The target is a response regulator from Agathobacter.

Target sequence: MRVLNIEDDTFKHNDICKALSGCGIKDIEWSNNLADGWKQIKNSIDSNNPYDLIITDMYYPDEPGGREEQSGDVLIDRVIKNKITIPVILCSSVNLKYPEIYGCVYYSRERNWEADMQKLVNSLVAG

Starting nanobody, numbered sequentially along the chain: DVQLQASGGGSVQAGGSLRLSCVASQNPSSLFSIGWYRQVPGSQRERVALIIRDVTAYAGSVEGRFTISRDNAKNSIYLQMNNLKPEDSAVYYCRAVRGTSYWGQGTQVTVSS

This is the structural model for those sequences.
Amino acid sequence: MRVLNIEDDTFKHNDICKALSGCGIKDIEWSNNLADGWKQIKNSIDSNNPYDLIITDMYYPDEPGGREEQSGDVLIDRVIKNKITIPVILCSSVNLKYPEIYGCVYYSRERNWEADMQKLVNSLVAG
Amino acid sequence: DVQLQASGGGSVQAGGSLRLSCVASQNPSSLFSIGWYRQVPGSQRERVALIIRDVTAYAGSVEGRFTISRDNAKNSIYLQMNNLKPEDSAVYYCRAVRGTSYWGQGTQVTVSS
Repeated sequence: MRVLNIEDDTFKHNDICKALSGCGIKDIEWSNNLADGWKQIKNSIDSNNPYDLIITDMYYPDEPGGREEQSGDVLIDRVIKNKITIPVILCSSVNLKYPEIYGCVYYSRERNWEADMQKLVNSLVAG
Repeated sequence: DVQLQASGGGSVQAGGSLRLSCVASQNPSSLFSIGWYRQVPGSQRERVALIIRDVTAYAGSVEGRFTISRDNAKNSIYLQMNNLKPEDSAVYYCRAVRGTSYWGQGTQVTVSS
């Protein structure tokens, strides 16, 4: 299973990798901005080796080296509008629910967000 | 292309209310994410309120005081601001997402103590 995680916080990225390792997933690519993340998604499709899962935060820069922006909703809109069928999980400290994407995880270091993430990922692997 | 035009700013005393309006060139139901942001000179824009589909979210500093809404028939997005405080003084911008971000021009809100 190839996973792309779009996240600008190194500690949160490592936490997500650890949670996915608990599901037996080790092929995790990382982008820290919208422009690169979107390019990686398109390149994966164009090379006929698409990601199996996209995990995105709500807040990360729109360009490399840029200031943090609300970019996750732009990414999700592009995935939907371009009819990209790769499952998307929003993993964010903003507790939002979208029926249009595969799942949402409310990330907080004071709760067991890992169980929520692993449940969603295990359902994909089982299917 | 989405064009946004914000209005309704002005001066008010602390504890007062204002209603901001943003007219979109397209029906807001076709926009993925719509919201209000604010900026004081020398600072970055901060999120105030947003609607993503039918889900709303607010900055903690305005929760319980501000309400975002939309009227699709009027191509309009609103921010009702109650119990205003001097720290709410800023230029307010509306934003919409349709493949990329589109921004309205700002409208000034000034709250005097």

Every structure and every effect on binding described here is a computed prediction, not a measurement.

## Round 1: positions 32 and 95

With the binder's phenylalanine 32 changed to methionine and arginine 95 to lysine, interaction with the target is predicted to be disfavoured. Phe32, in the CDR1 loop, rests against Asp73, Ile76, Asp77 and Ile80 on a target helix. Arg95, in CDR3, forms a salt bridge with the target's Asp73 and a hydrogen bond to its Gln70 backbone. The variant cannot be placed reliably, and either change could be responsible.

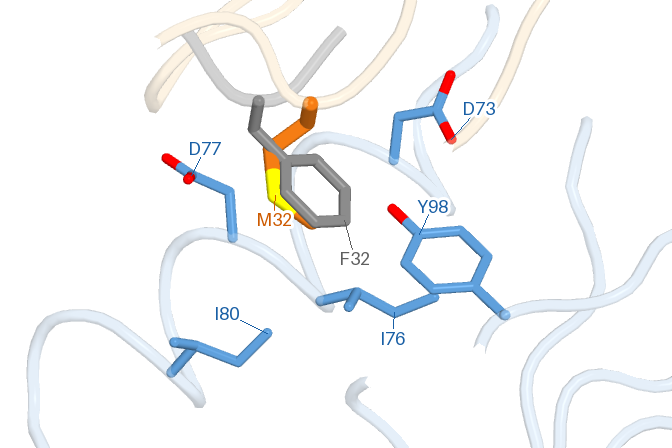
Phenylalanine 32 to methionine near the target's Asp73, Ile76, Asp77 and Ile80, with the old side chain gray, the new one orange and target residues blue. In every panel, a dashed line is a polar contact in that particular model; the text follows the consensus of the predictions, so the two can differ.

## Round 2: positions 52 and 55

When it comes to isoleucine 52 to valine and valine 55 to arginine, both in CDR2, predicted binding gets better. Val52 keeps isoleucine's contact with the target's Tyr98, while position 55 moves along that target loop from Leu96 to Pro99. Elsewhere, the binder's Ser33 lets go of Asp73, and its Arg47 loses a hydrogen bond to the target's Tyr59. Arginine's reach may help, though this round cannot divide the credit. Both changes carry forward.

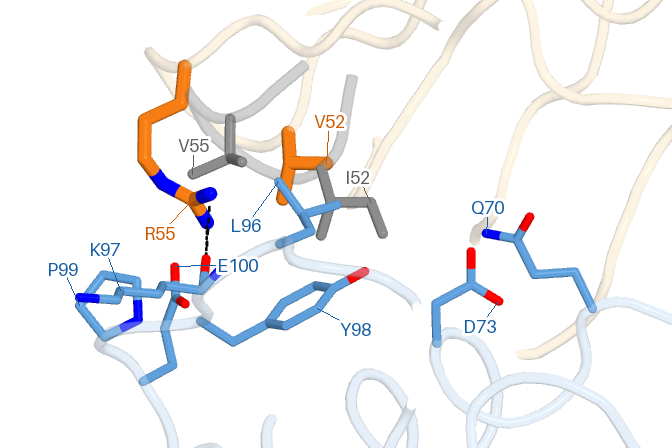
Isoleucine 52 to valine and valine 55 to arginine, beside target residues Leu96 through Glu100.

## Round 3: positions 53 and 97

Carrying arginine 53 to threonine and valine 97 to glutamate, the binder is predicted to be severely impaired relative to the best design so far. Arg53, in CDR2, pairs with the target's Glu100, and Val97, in CDR3, sits against its Asp73, Val74 and Asp77. No dependable complex emerges. Removing a salt bridge and putting a negative charge beside aspartates could each do harm.

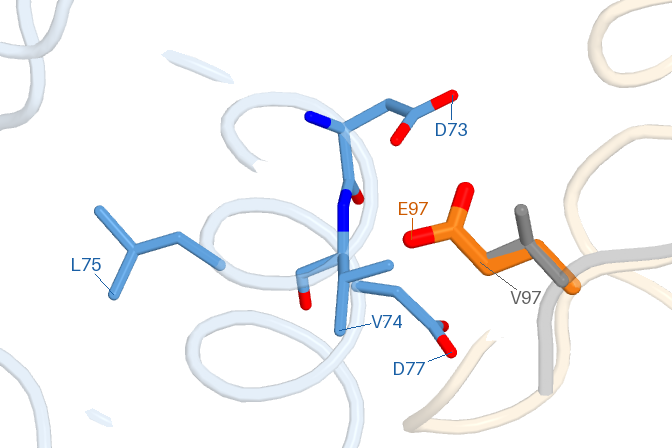
Valine 97 to glutamate, laid onto the earlier design's pose by the target's Asp73, Val74 and Asp77.

## Round 4: position 55

Swap arginine 55 for leucine and the nanobody ends up a weaker predicted binder. Arginine lies against the target's Pro99, whereas leucine only grazes its Lys97. The shorter side chain seems unable to keep a good hold on this loop.

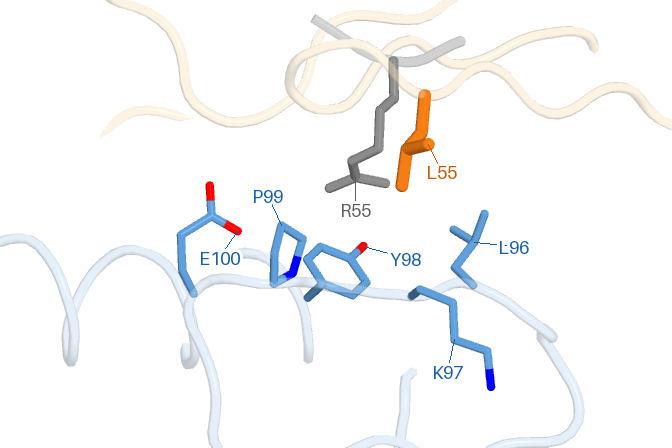
Arginine 55 to leucine, near the target's Lys97, Pro99 and Glu100.

## Round 5: position 55

Under the arginine 55 to lysine variant, the modelled interaction is disfavoured. The Pro99 contact disappears and lysine finds no lasting partner, although the binder's Arg53 settles against the target's Glu100. Positive charge alone is apparently not enough, and arginine's broad, flat tip may be what suits the loop.

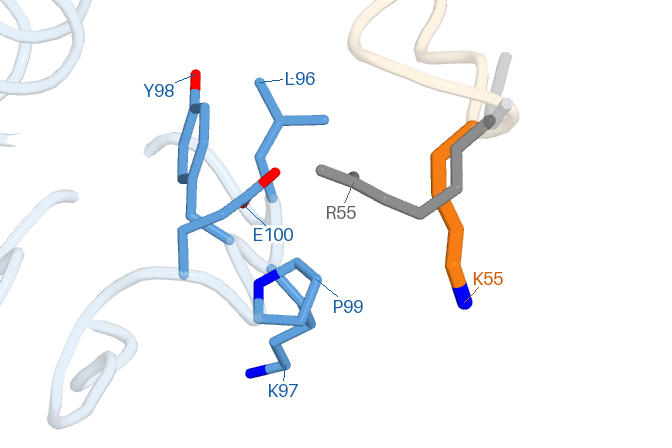
Arginine 55 to lysine, near the target's Lys97, Pro99 and Glu100.

## Round 6: position 99

As for the binder's glycine 99 to proline, predicted binding gets much worse. This CDR3 glycine uses its backbone to hydrogen bond with the target's Asp77 and Arg78. With proline, the binder's position becomes uncertain. Proline restricts the backbone and lacks an amide hydrogen, so it probably disturbs the arrangement those bonds need.

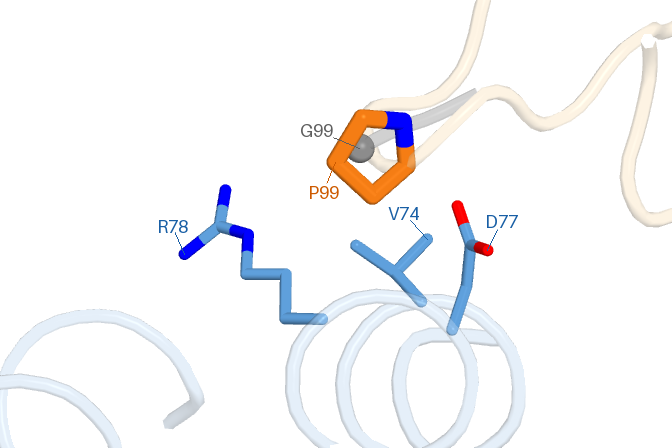
Glycine 99 to proline, laid onto the earlier design's pose by the target's Val74, Asp77 and Arg78.

## Round 7: position 32

Carrying phenylalanine 32 to leucine, the binder is heavily impaired in predicted binding. In the best design so far, the ring touches both the target's helix, at Asp73, Ile76 and Asp77, and its loop, at Tyr98. The leucine variant has no trustworthy placement. Leucine is hydrophobic too, so the ring's size and flatness probably matter.

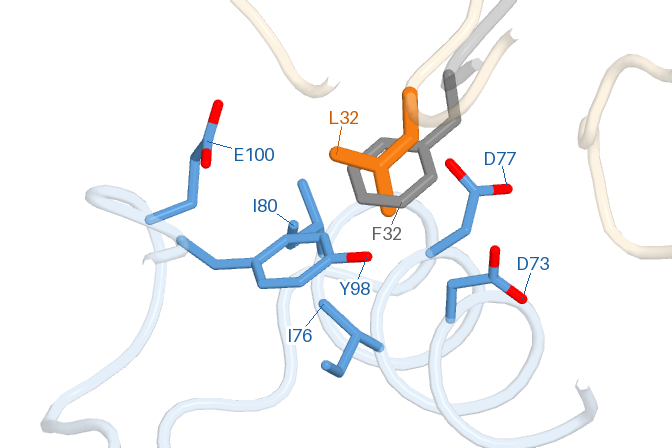
Phenylalanine 32 to leucine, among the target's Asp73, Ile76, Asp77 and Tyr98.

## Round 8: positions 32 and 100

Swap in phenylalanine 32 to leucine together with threonine 100 to serine, and the expected result is a far weaker binder. Thr100, in CDR3, only brushes the target's Val74 and Arg78, and again the complex is unresolved. Leucine alone has the same effect, so all we learn about serine is that it offers no rescue.

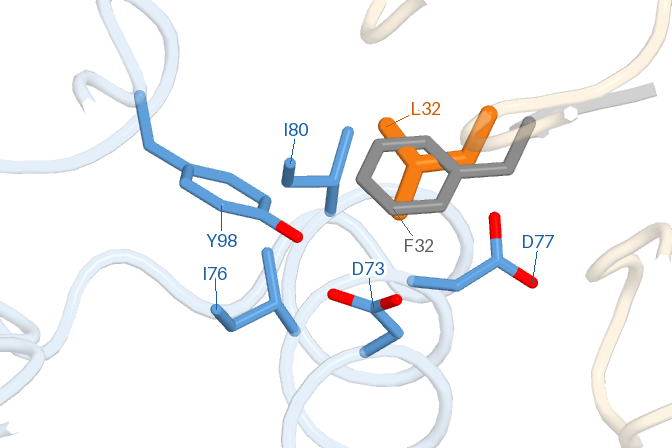
Phenylalanine 32 to leucine, with the target's Asp73, Ile76, Asp77, Ile80 and Tyr98.

## Round 9: position 52

Under the valine 52 to tryptophan variant, interaction is predicted to be strongly disfavoured. Valine fits against the target's Tyr98, but with tryptophan no clear binding arrangement appears. The much larger side chain may simply have no room beside this loop.

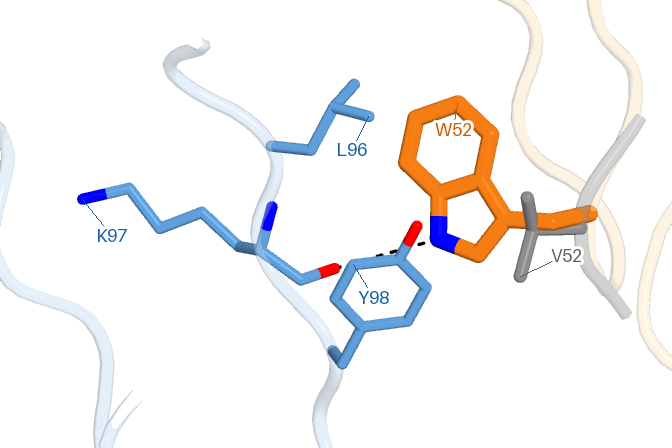
Valine 52 to tryptophan, beside the target's Leu96, Lys97 and Tyr98.

## Round 10: position 95

When it comes to arginine 95 to tyrosine, computed binding gets much worse. Arginine lies along the target's Gln70, hydrogen bonds to its backbone and pairs with Asp73. The tyrosine variant cannot be positioned with confidence. Tyrosine can donate a hydrogen bond, but this spot likely needs arginine's combination of charge, reach and multiple donors.

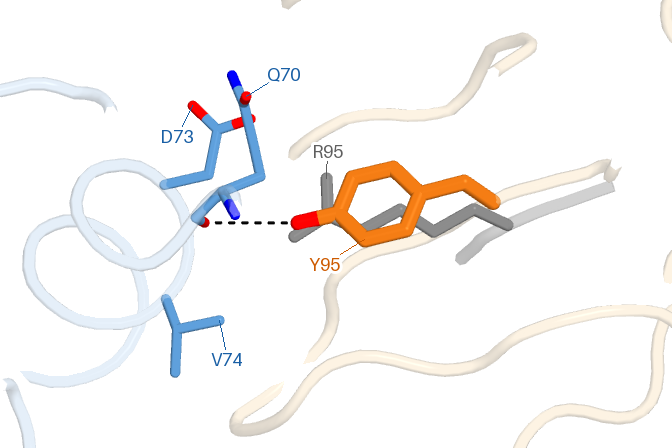
Arginine 95 to tyrosine, near the target's Gln70, Asp73 and Val74.

## Round 11: position 99

Carrying glycine 99 to tyrosine, the binder is predicted to bind less well than the best design so far. The backbone hydrogen bonds to the target's Asp77 and Arg78 survive, and the tyrosine adds contact with Arg78. The contacts therefore don't explain the drop, though losing glycine's backbone freedom could carry a cost.

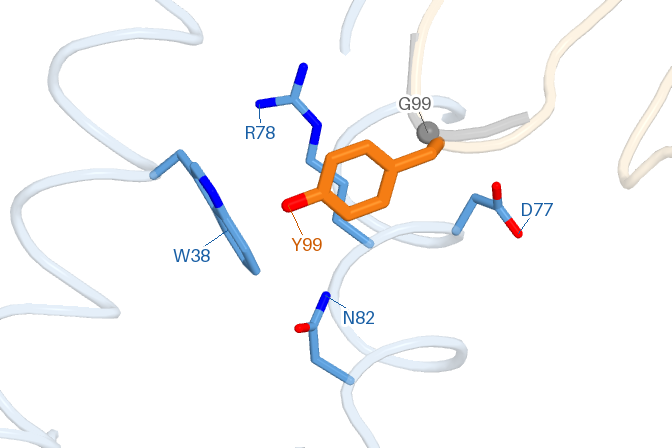
Glycine 99 to tyrosine, with the target's Trp38, Asp77, Arg78 and Asn82.

## Round 12: position 52

Swap valine 52 for threonine and the modelled binder ends up much weaker. Valine's contact with the target's Tyr98 gives way to an uncertain complex. Threonine has nearly the same shape, with a hydroxyl replacing a methyl group. Taken with tryptophan, this suggests the site needs something both compact and nonpolar.

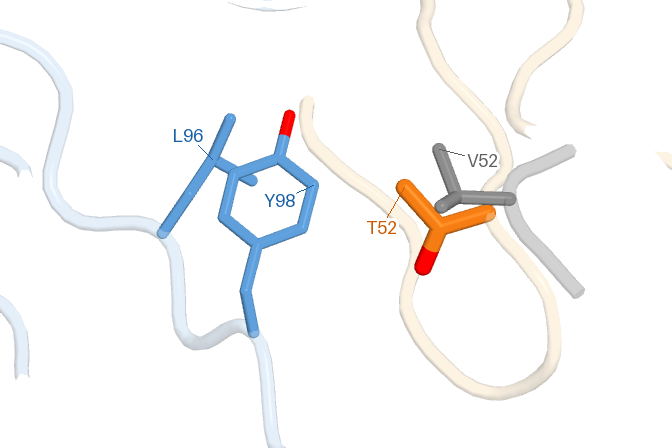
Valine 52 to threonine, next to the target's Leu96 and Tyr98.

## Round 13: position 97

Under the binder's valine 97 to arginine change, the predicted interaction is heavily disfavoured. Valine nestles against the target's Asp73, Val74 and Asp77, while the arginine variant finds no reliable fit. A positive charge looks attractive beside those aspartates, but the space probably suits only a small side chain.

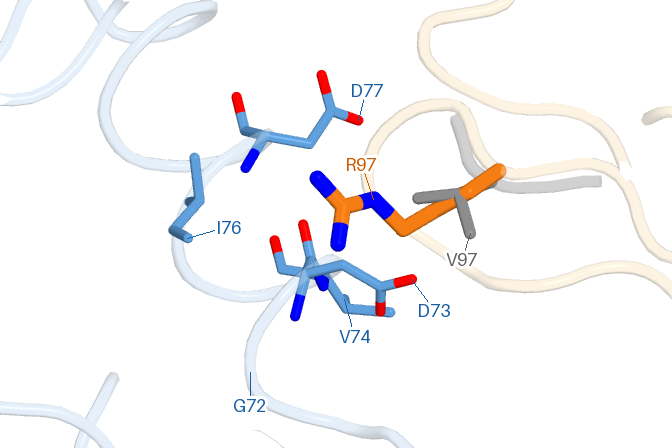
Valine 97 to arginine, laid onto the earlier design's pose by the target's Asp73, Val74 and Asp77.

## Round 14: position 99

As for glycine 99 to alanine, expected binding gets far worse. Glycine's backbone bonds to the target's Asp77 and Arg78 can no longer be traced, because the whole placement is in doubt. Every replacement tried here loses ground, which points to a backbone shape that glycine adopts most easily. Why alanine fares worse than bulky tyrosine is unexplained.

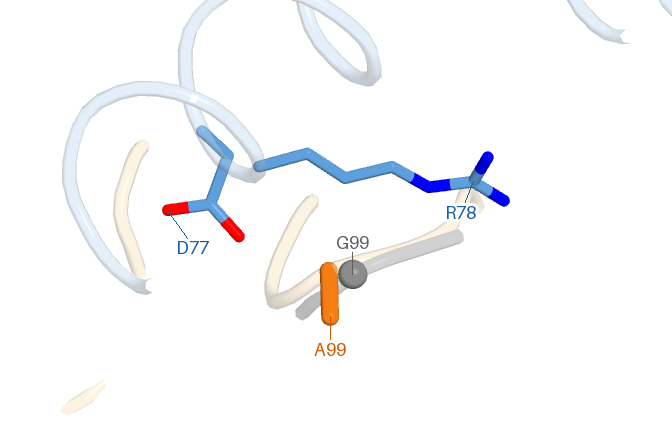
Glycine 99 to alanine, beside the target's Asp77 and Arg78.

## Round 15: position 98

Carrying arginine 98 to tyrosine in CDR3, the binder is greatly improved in predicted binding. Arginine makes only glancing contact with the target's Asp77, and in the starting design it sits near the like-charged Lys81. The binder's new Tyr98 rests against that lysine. It plausibly removes a repulsion while offering a ring for lysine's carbon chain to lie on. This change is kept.

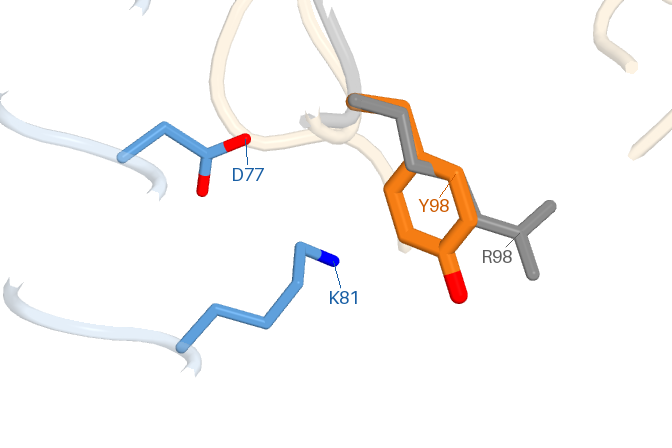
The binder's arginine 98 to tyrosine, with the target's Asp77 and Lys81.

## Round 16: position 55

Swap arginine 55 for tyrosine and the nanobody is predicted to bind about as well as the best design so far. In that design, Arg55 touches the target's Pro99 and also forms a salt bridge with Glu100. Tyrosine trades these for contact with Lys97. Given the leucine and lysine results, a long side chain with a flat group seems to matter more than charge. Arginine stays.

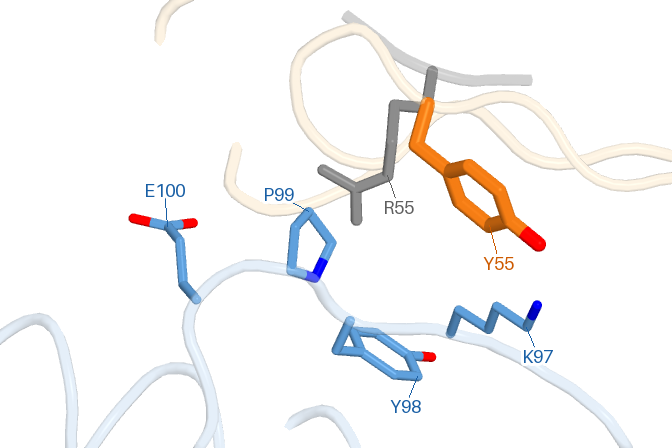
Arginine 55 to tyrosine, near the target's Lys97, Pro99 and Glu100.

## Round 17: position 57

Under the alanine 57 to aspartate variant, in CDR2, the modelled interaction is favoured. Alanine only skims the target's Leu96, while aspartate makes fuller contact with it. The extra reach may help, but the contacts don't explain why a charged group does well beside a leucine. The change carries forward.

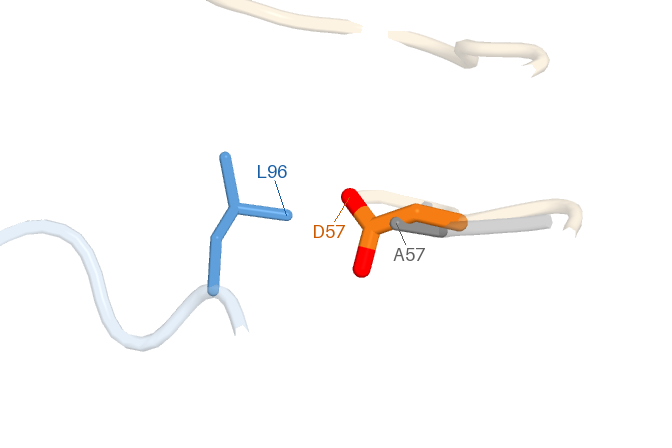
Alanine 57 to aspartate, next to the target's Leu96.

## Round 18: position 32

When it comes to phenylalanine 32 to aspartate, predicted binding gets much worse. The ring now lies against the target's Asp73, Asp77, Ile80 and Tyr98, and without it no convincing complex forms. Aspartate probably both leaves a gap and repels the target's aspartates.

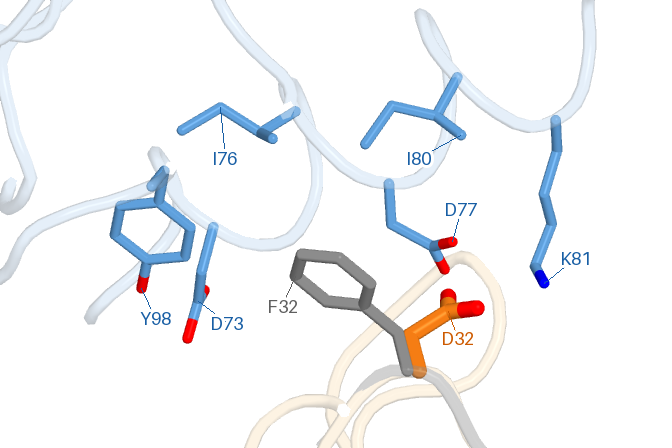
Phenylalanine 32 to aspartate, laid onto the earlier design's pose by the target's Asp73, Asp77, Ile80 and Tyr98.

## What this target wants

The best design overall comes from round 17 and carries isoleucine 52 to valine, valine 55 to arginine, alanine 57 to aspartate and arginine 98 to tyrosine. It is predicted to bind far better than the start, with a confidently modelled interface.

Final sequence: DVQLQASGGGSVQAGGSLRLSCVASQNPSSLFSIGWYRQVPGSQRERVALIVRDRTDYAGSVEGRFTISRDNAKNSIYLQMNNLKPEDSAVYYCRAVYGTSYWGQGTQVTVSS

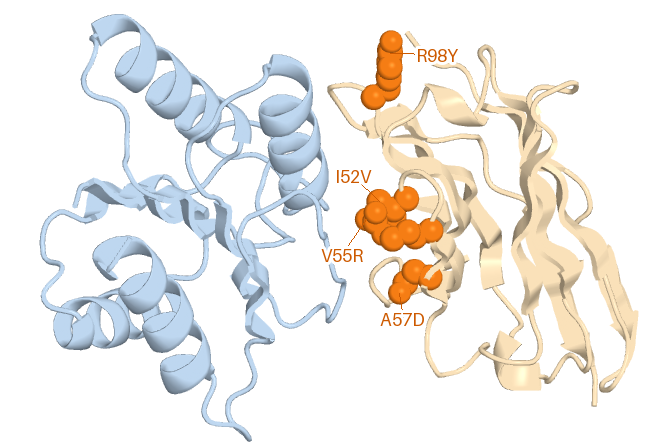
The whole final complex, with the target pale blue, the binder pale orange and side chains that differ from the start as orange spheres.

Along the target's helix, the predictions favor a binder with phenylalanine at 32, reaching across to the target's Tyr98, and arginine at 95, linking Asp73 to Gln70. They favor a small valine at 97, an uncharged tyrosine at 98 against Lys81, and glycine at 99 for backbone bonds to Asp77 and Arg78. The binder's framework Tyr37 also hydrogen bonds to Gln70, though it is never varied.

Along the target loop from Leu96 to Glu100, they favor a compact, nonpolar residue at binder position 52, arginine or tyrosine at 55, and aspartate over alanine at 57. The binder's Arg53 supplies a salt bridge to Glu100, but is never changed on its own.

The predictions argue against losing the ring at 32, replacing Arg95 or Gly99, putting bulk or polarity at 52, using leucine or lysine at 55, and placing a long charged side chain at 97. The target's face is acidic in places, yet positive charge appears useful only where the side chain also fits, and seems best kept away from Lys81.